# Minibinder substitutions against a DUF6455 family protein from Rhodospirillales

Target: MDHKTALNQAPPKEMAAMMLTIAVDPEKMATDWGRVQLQHAVRRCHGCSALYTCRYWLGDAHRNPRAFREFCPNAGLLERFRGDRRGKARQTVGS

Starting binder: SKSLKEQIIDLYMTFMKVIFEAMMLEEELETEELLEELEKKGKKKLKKRIAAAEPEIKKLIKMMKKMQKEYLEEQAN

The two are predicted to dock like this:
């Protein structure tokens, strides 16, 4: 695959760090819908104007776990990728 | 030398790169099917690469879940 295409779609390290921090479920990201949304999410993150806020929040051990919703352009999407907080995921991938 | 946190971040990035490559190969296959003259050789190569992506994605998911669980246990002391 052409390296030029990969550069335009390269996931930012901050986006991956956010996914780890909020504990996303990679199975939800691998659905057909999720894969398309990931591509859009990477583009939104590359255009994000809140990079320093994001990096500071990600590095803050005492961070408010809800504050990313106020600055992250992907907050709503990433929330949809989180697992069930009380058990295993209930979402049906095929729907 | 890489920390567990850094290794997991790298896995998330690799996971997304593999998905994006598979999506691009699917688009290329659609183009190859529209360009009948180049269909035979290029289509076979693209189908083989697309077929290889799904087991790789599943393998990455398993690794990401395992390492995420280990990381969360470290955070819980």
């Amino acid at each position: 695959m052409d390296h030029k295409t990969a550069l335009n779609q390269a996931p930012p390290k901050e986006m991956a760090a956010m996914m780890l921090t909020i504990a996303v479920d990679p199975e939800k990201m691998a659905t057909d819908w999720g894969r398309v949304q990931l591509q859009h999410a990477v583009r939104r993150c590359h255009g994000c104007s809140a990079l320093y806020t994001c990096r500071y929040w990600l590095g803050d051990a005492h961070r408010n776990p809800r504050a990313f919703r106020e600055f992250c352009p992907n907050a709503g999407l990433l929330e949809r990728f989180r697992g069930d907080r009380r058990g295993k995921a209930r979402q049906t991938v095929g729907s | 030398s890489k920390s567990l946190k850094e290794q997991i971040i790298d896995l998330y990035m690799t996971f997304m790169k593999v998905i994006f490559e598979a999506m691009m190969l699917e688009e290329e296959l659609e183009t190859e099917e529209l360009l009948e003259e180049l269909e035979k050789k290029g289509k076979k190569k693209l189908k083989k690469r697309i077929a290889a992506a799904e087991p790789e994605i599943k393998k990455l998911i398993k690794m990401m879940k395992k390492m995420q669980k280990e990381y969360l246990e470290e955070q819980a002391n």

All structures and binding outcomes here came from computation, not from experiments.

## 1. K5Y/M13F

The K5Y/M13F mutant was predicted to match the template (the best design so far, initially the starting binder). On binder helix 1, Y5 packed against target L20, which lysine had only grazed, and F13 extended methionine's contact with target K13 to P11, P12 and A16. The added contact brought no clear gain, so neither change was kept.

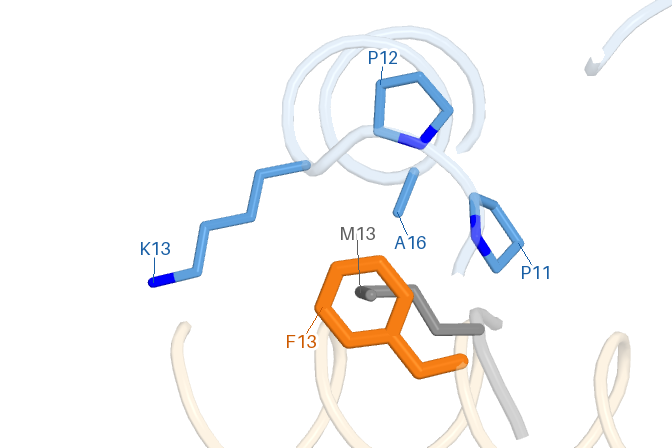
M13F beside target P11, P12, K13 and A16, with the old side chain gray, the new one orange and target residues blue. These views use one predicted model apiece and draw its polar contacts as dashes; the description keeps to bonds found in a majority of the models.

## 2. Y12H/F15I

For Y12H/F15I, we expected weaker binding than the template's. In helix 1, Y12 had covered target A16, M19, V24 and M29, and F15 had covered target P26, M29 and A30. Smaller side chains might fill this greasy patch less well, but the mutant had no reliable pose to check.

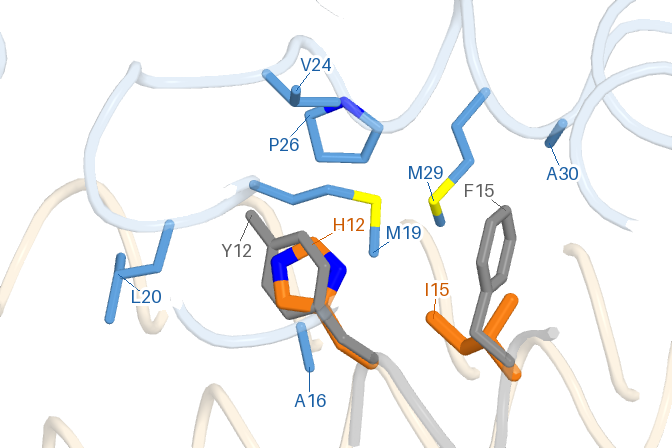
Y12H/F15I near target A16, M19, P26 and M29.

## 3. Y12H/K17M

Carrying Y12H/K17M, the binder was predicted to bind like the template. K17 in helix 1 had rested on target P11, but neither new side chain could be placed confidently. The tie suggested that Y12H alone need not explain the previous loss.

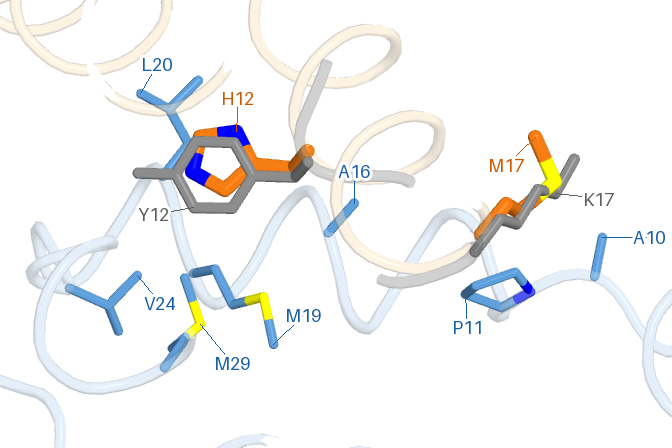
Y12H/K17M near target P11, A16 and M19.

## 4. F20S

F20S was computed to be neutral. The helix 1 ring had packed against target L38, Q39 and V42, whereas serine touched target L7 and hydrogen-bonded to Q39. New contacts elsewhere, including binder I19 on target L38, may have compensated.

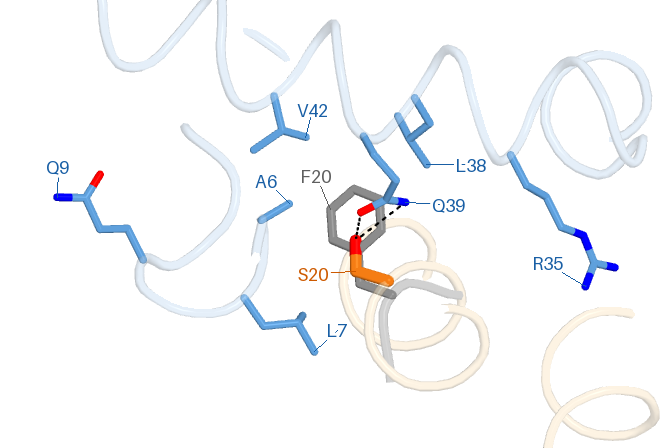
F20S with target L7, L38, Q39 and V42.

## 5. K17Y/M64R

With K17Y/M64R applied, predicted binding was reduced. Binder K17 and M64 (helix 3) had lain against target P11 and P26, respectively. Arginine might suit a nonpolar proline contact poorly, but with two changes and an uncertain pose, the cause stayed open.

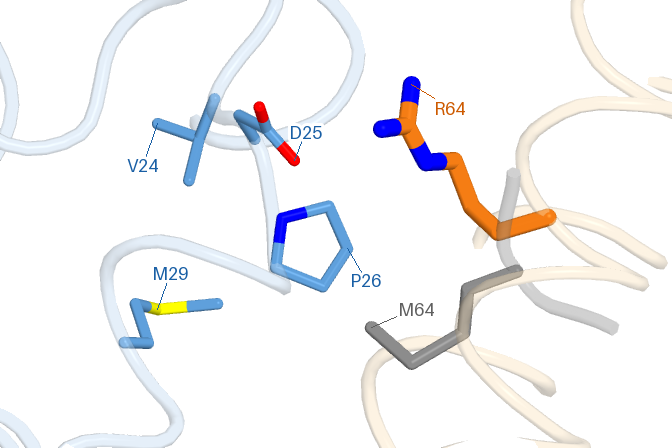
M64R near target V24, D25 and P26.

## 6. F20N

With F20N, the model suggested the binder might well bind just as before. Asparagine gave up the ring's packing and only brushed target Q39, while binder M13 picked up target P12 and A16. Again, the ring seemed dispensable in this template.

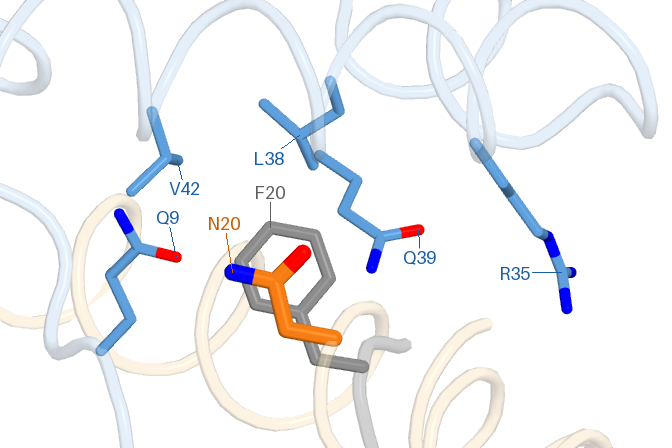
F20N with target L38, Q39 and V42.

## 7. M13Q/M24D

The M13Q/M24D mutant matched the template in predicted binding. Q13 still packed on target K13 and added a hydrogen bond to the target's P11 backbone. Further along helix 1, where M24 had lacked a stable partner, aspartate only skimmed target K4 and L7. The starting design remained the template.

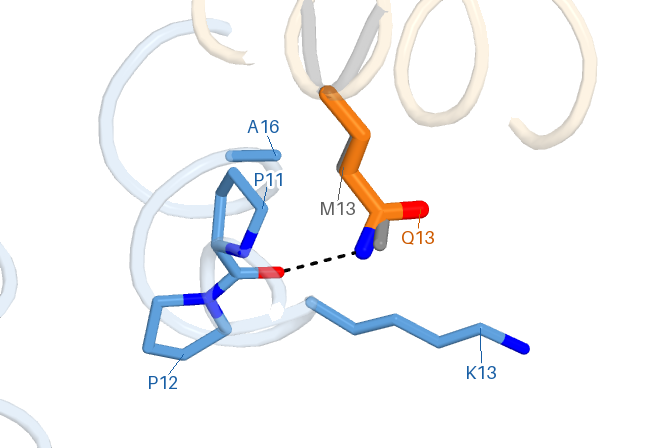
M13Q with target P11 and K13.

## 8. K5R/E27L

For K5R/E27L, we expected stronger binding than the template's. R5, like lysine, only grazed target L20 and L58, now brushing A17 too. L27 in helix 1 lightly touched target Q39, where glutamate had made no lasting contact. Binder Y12 also gained a hydrogen bond to the target's V24 backbone. These small shifts did not clearly explain the gain, but both changes were carried forward.

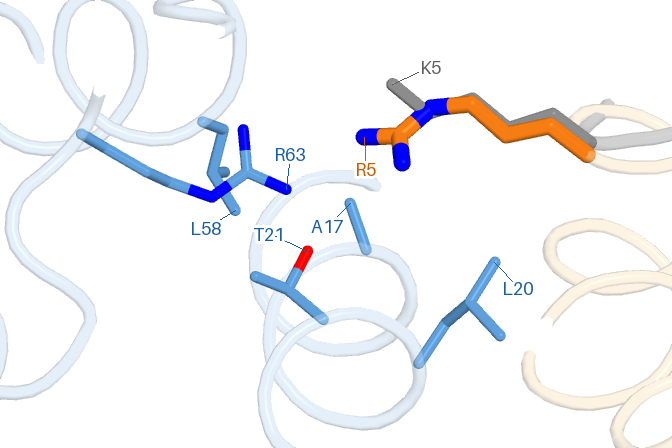
K5R near target A17, L20 and L58.

## 9. Y12F/M24Y

Carrying Y12F/M24Y, the binder was predicted to bind better than the template. F12 kept tyrosine's packing on target A16, M19, L20 and M29, but without the hydroxyl it lost the bond to target V24. Y24 found no steady partner, although methionine had touched target L7. A purely nonpolar ring at 12 plausibly suited its surroundings, though neither change was isolated. This became the template.

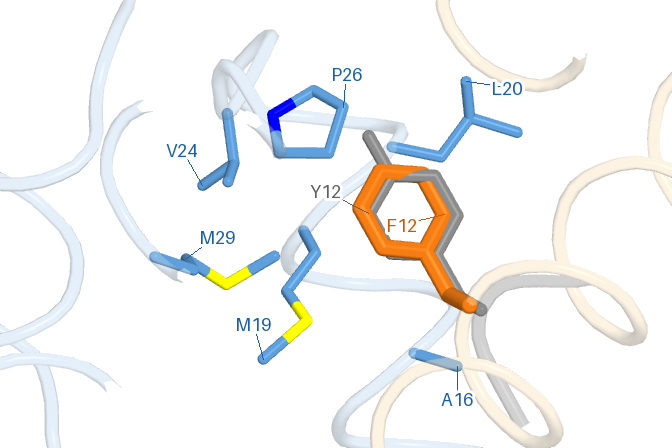
Y12F among target A16, M19, L20, V24 and M29.

## 10. K45A

K45A was neutral for predicted binding and was not kept. Neither lysine nor alanine at this helix 3 position made a stable target contact.

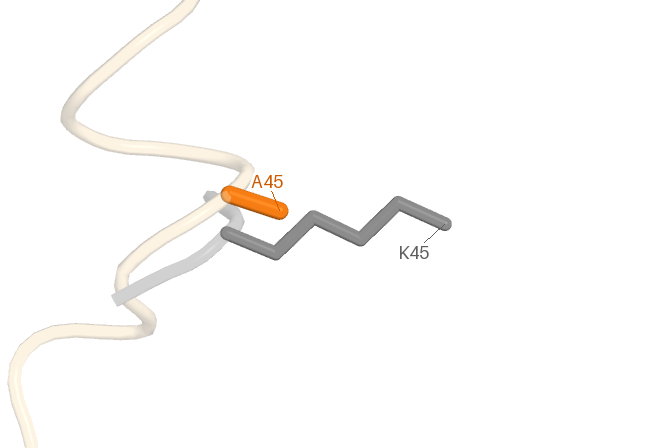
K45A, with no target residue close enough to draw.

## 11. F12V/F20H

With F12V/F20H applied, modelled binding was reduced. V12 kept target A16 and M19 but lost L20 and M29. H20 retained the packing on target Q39 and added hydrogen bonds to it and to the target's L7 backbone. Since position 20 had tolerated polar residues earlier, the shortened side chain at 12 was the likelier cause.

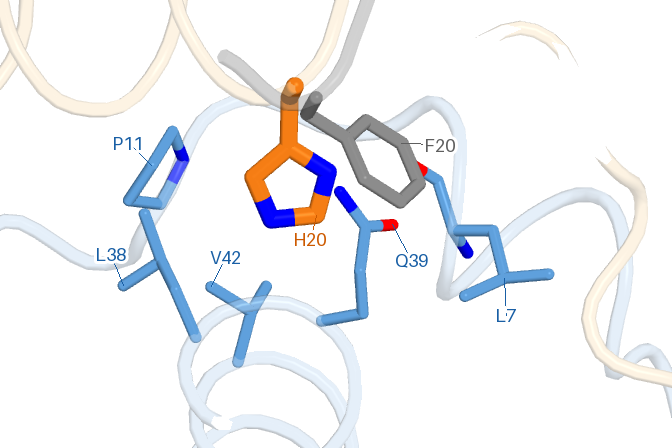
F20H with target L7 and Q39.

## 12. F12V/Q68V

With F12V/Q68V, the binder was predicted to bind far less avidly. V12 now reached only target A16. On helix 3, Q68 had hydrogen-bonded to the target's V24 backbone, which valine's side chain cannot do, and V68 merely grazed target L20. Losing both ring packing and a polar anchor probably compounded the damage.

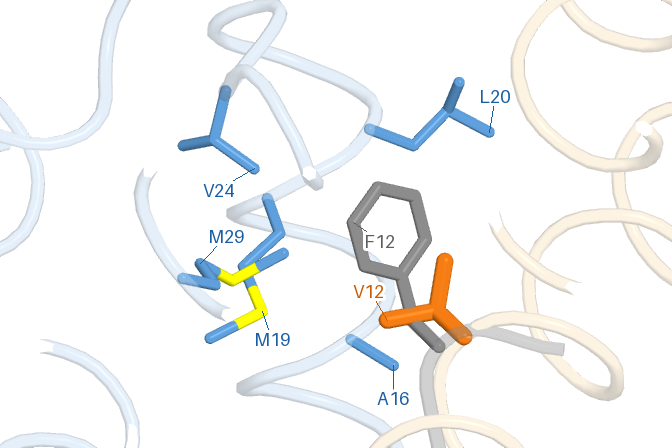
F12V near target A16, M19, L20 and M29.

## 13. I50V/M64F

The I50V/M64F mutant fell far below the template in predicted binding. V50 in helix 3 packed on target R35, which isoleucine had scarcely reached, and F64 stayed on target P26. However, binder K65 lost target P26, and binder Q68 lost its backbone hydrogen bond. The rigid ring may have displaced helix 3, though I50V could also have contributed.

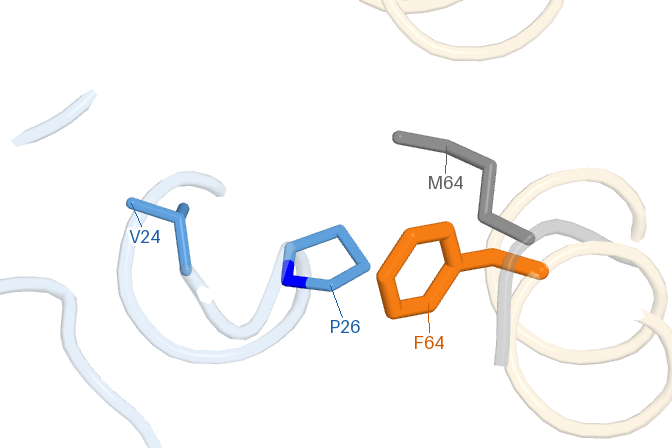
M64F with target V24 and P26.

## 14. M64I

For M64I, we expected stronger binding than the template's. Isoleucine packed on target P26 as methionine had, while binder F12 now reached that proline too and binder M23 gained target Q39. A compact, branched side chain perhaps let the surfaces settle together. This single change was carried forward.

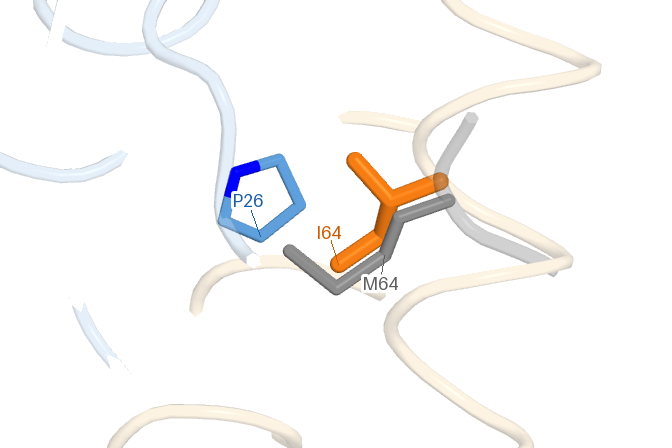
M64I against target P26.

## 15. F12W/I50V

Carrying F12W/I50V, the binder was predicted to bind far worse than the template. W12 kept most of phenylalanine's partners but exchanged target L20 for V24, and binder R5 and I9 lost packing. V50 lacked even isoleucine's faint contact with target R35. Tryptophan may have been too bulky, but I50V had now appeared in two large losses and was equally suspect.

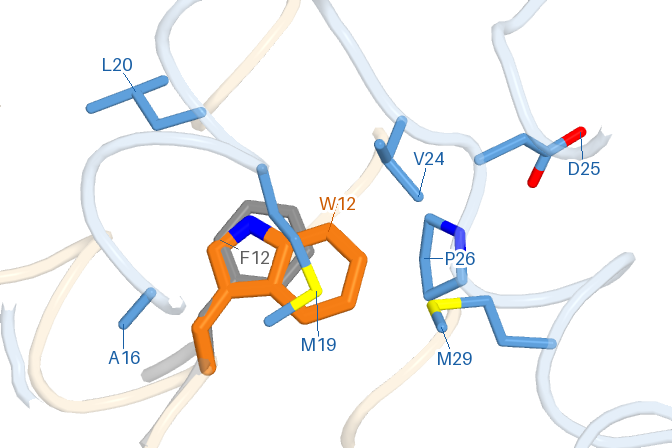
F12W among target A16, M19, L20, V24, P26 and M29.

## 16. F15V/M23Q

F15V/M23Q was computed to be unfavorable. V15 only brushed target M29, abandoning P26 and A30. In helix 1, Q23 replaced methionine's packing on target R35 and Q39 with hydrogen bonds to the former's backbone and to the latter. These apparently did not make up for the lost nonpolar contact.

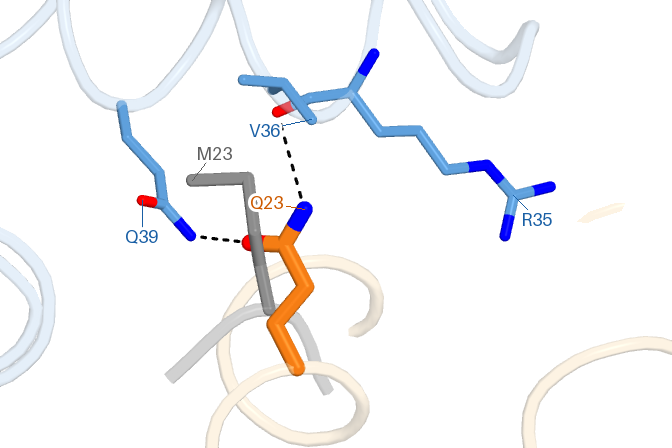
M23Q with target R35, V36 and Q39.

## 17. I8V/T31D

With I8V/T31D applied, predicted binding was enhanced. V8 in helix 1 kept isoleucine's contact with target L20. In the binder loop, where T31 had no steady partner, D31 formed a salt bridge with target K4, and binder L27 packed on that lysine too. The charge pair was the more obvious explanation, though it was not tested alone. Both changes entered the template.

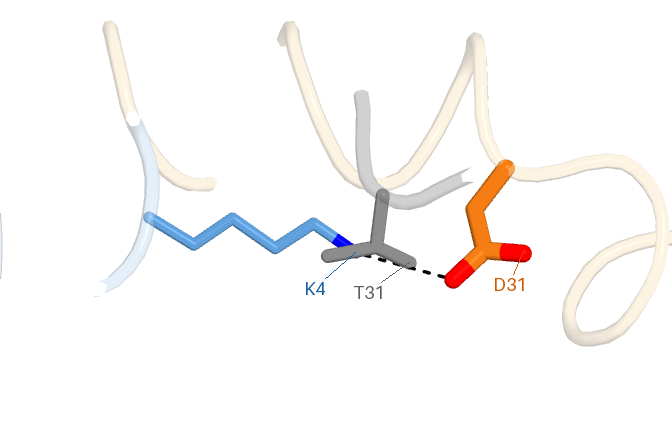
T31D with target K4, with the old binder laid onto the new pose.

## 18. K17I/L72F

With K17I/L72F, the model suggested the binder might well bind just as before. I17 rested on target P11 as lysine had. F72 in helix 3 added target L20 to leucine's contact with A23, but binder Q68 lost both of those partners and its hydrogen bond to the target's M19 backbone. The trade seemed to cancel out, and the template stayed.

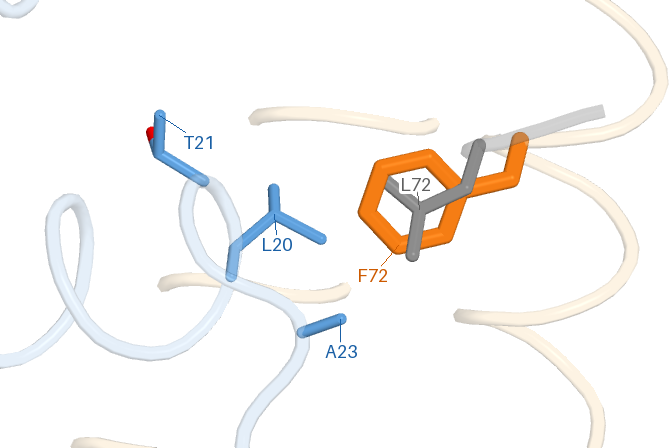
L72F with target L20 and A23.

## 19. L27E/I64Y

The L27E/I64Y mutant greatly underperformed the template in predicted binding. Restoring glutamate at 27 removed leucine's packing on target H3 and K4. Y64 still touched target P26, but binder F12 and Q68 lost target L20, and Q68 lost its bond to the target's M19 backbone. Ring crowding at 64 was again plausible, though inseparable from the loss at 27.

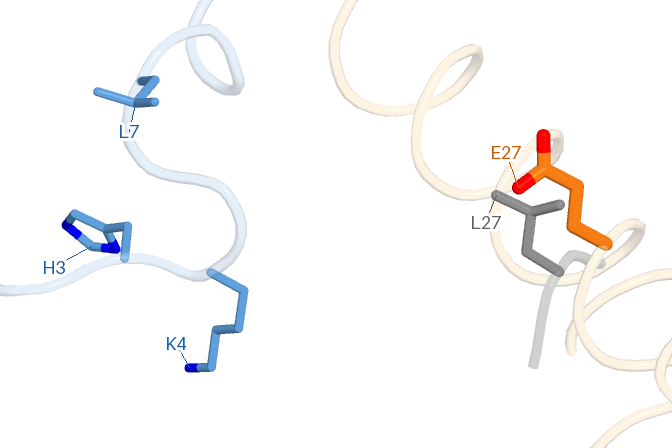
L27E near target H3, K4 and L7.

## What the predictions favored

The best design was mutant 17, carrying K5R/I8V/Y12F/M24Y/E27L/T31D/M64I. It had a confident modelled interface and was predicted to bind far better than the starting binder.

Final binder: SKSLREQVIDLFMTFMKVIFEAMYLELELEDEELLEELEKKGKKKLKKRIAAAEPEIKKLIKMIKKMQKEYLEEQAN

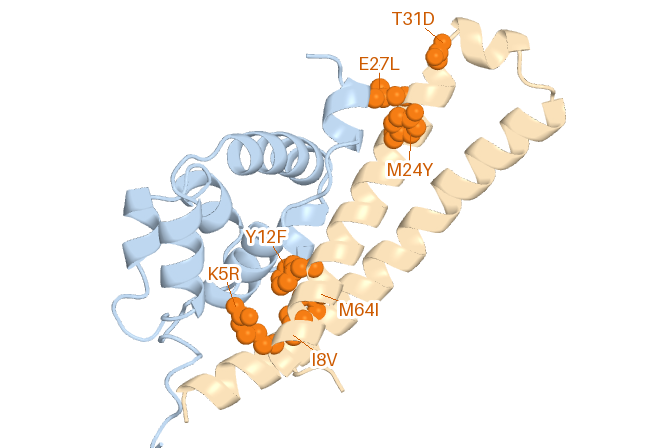
The final complex, with the target pale blue, the binder pale orange and side chains that differ from the start as orange spheres.

The predictions favored a nonpolar helix 1 face, with binder F12, F15 and M16 covering the patch around target A16, M19, P26 and M29. On helix 3, they favored compact isoleucine at 64 against target P26, the only change that improved the design alone, and glutamine at 68 to hydrogen-bond with the target backbone.

At the edge, the best design set binder Y24, L27 and an acidic D31 against target K4, and retained salt bridges from binder E54 to target R35 and from binder K65 to target E27. Binder positions 13, 17, 20 and 45 were more forgiving, and extra contacts there did not ensure a gain.

The predictions argued against valine or tryptophan at binder position 12, smaller residues at 15, aromatics or arginine at 64, and valine at 50 or 68. All of those came from paired changes, so their individual costs remained uncertain.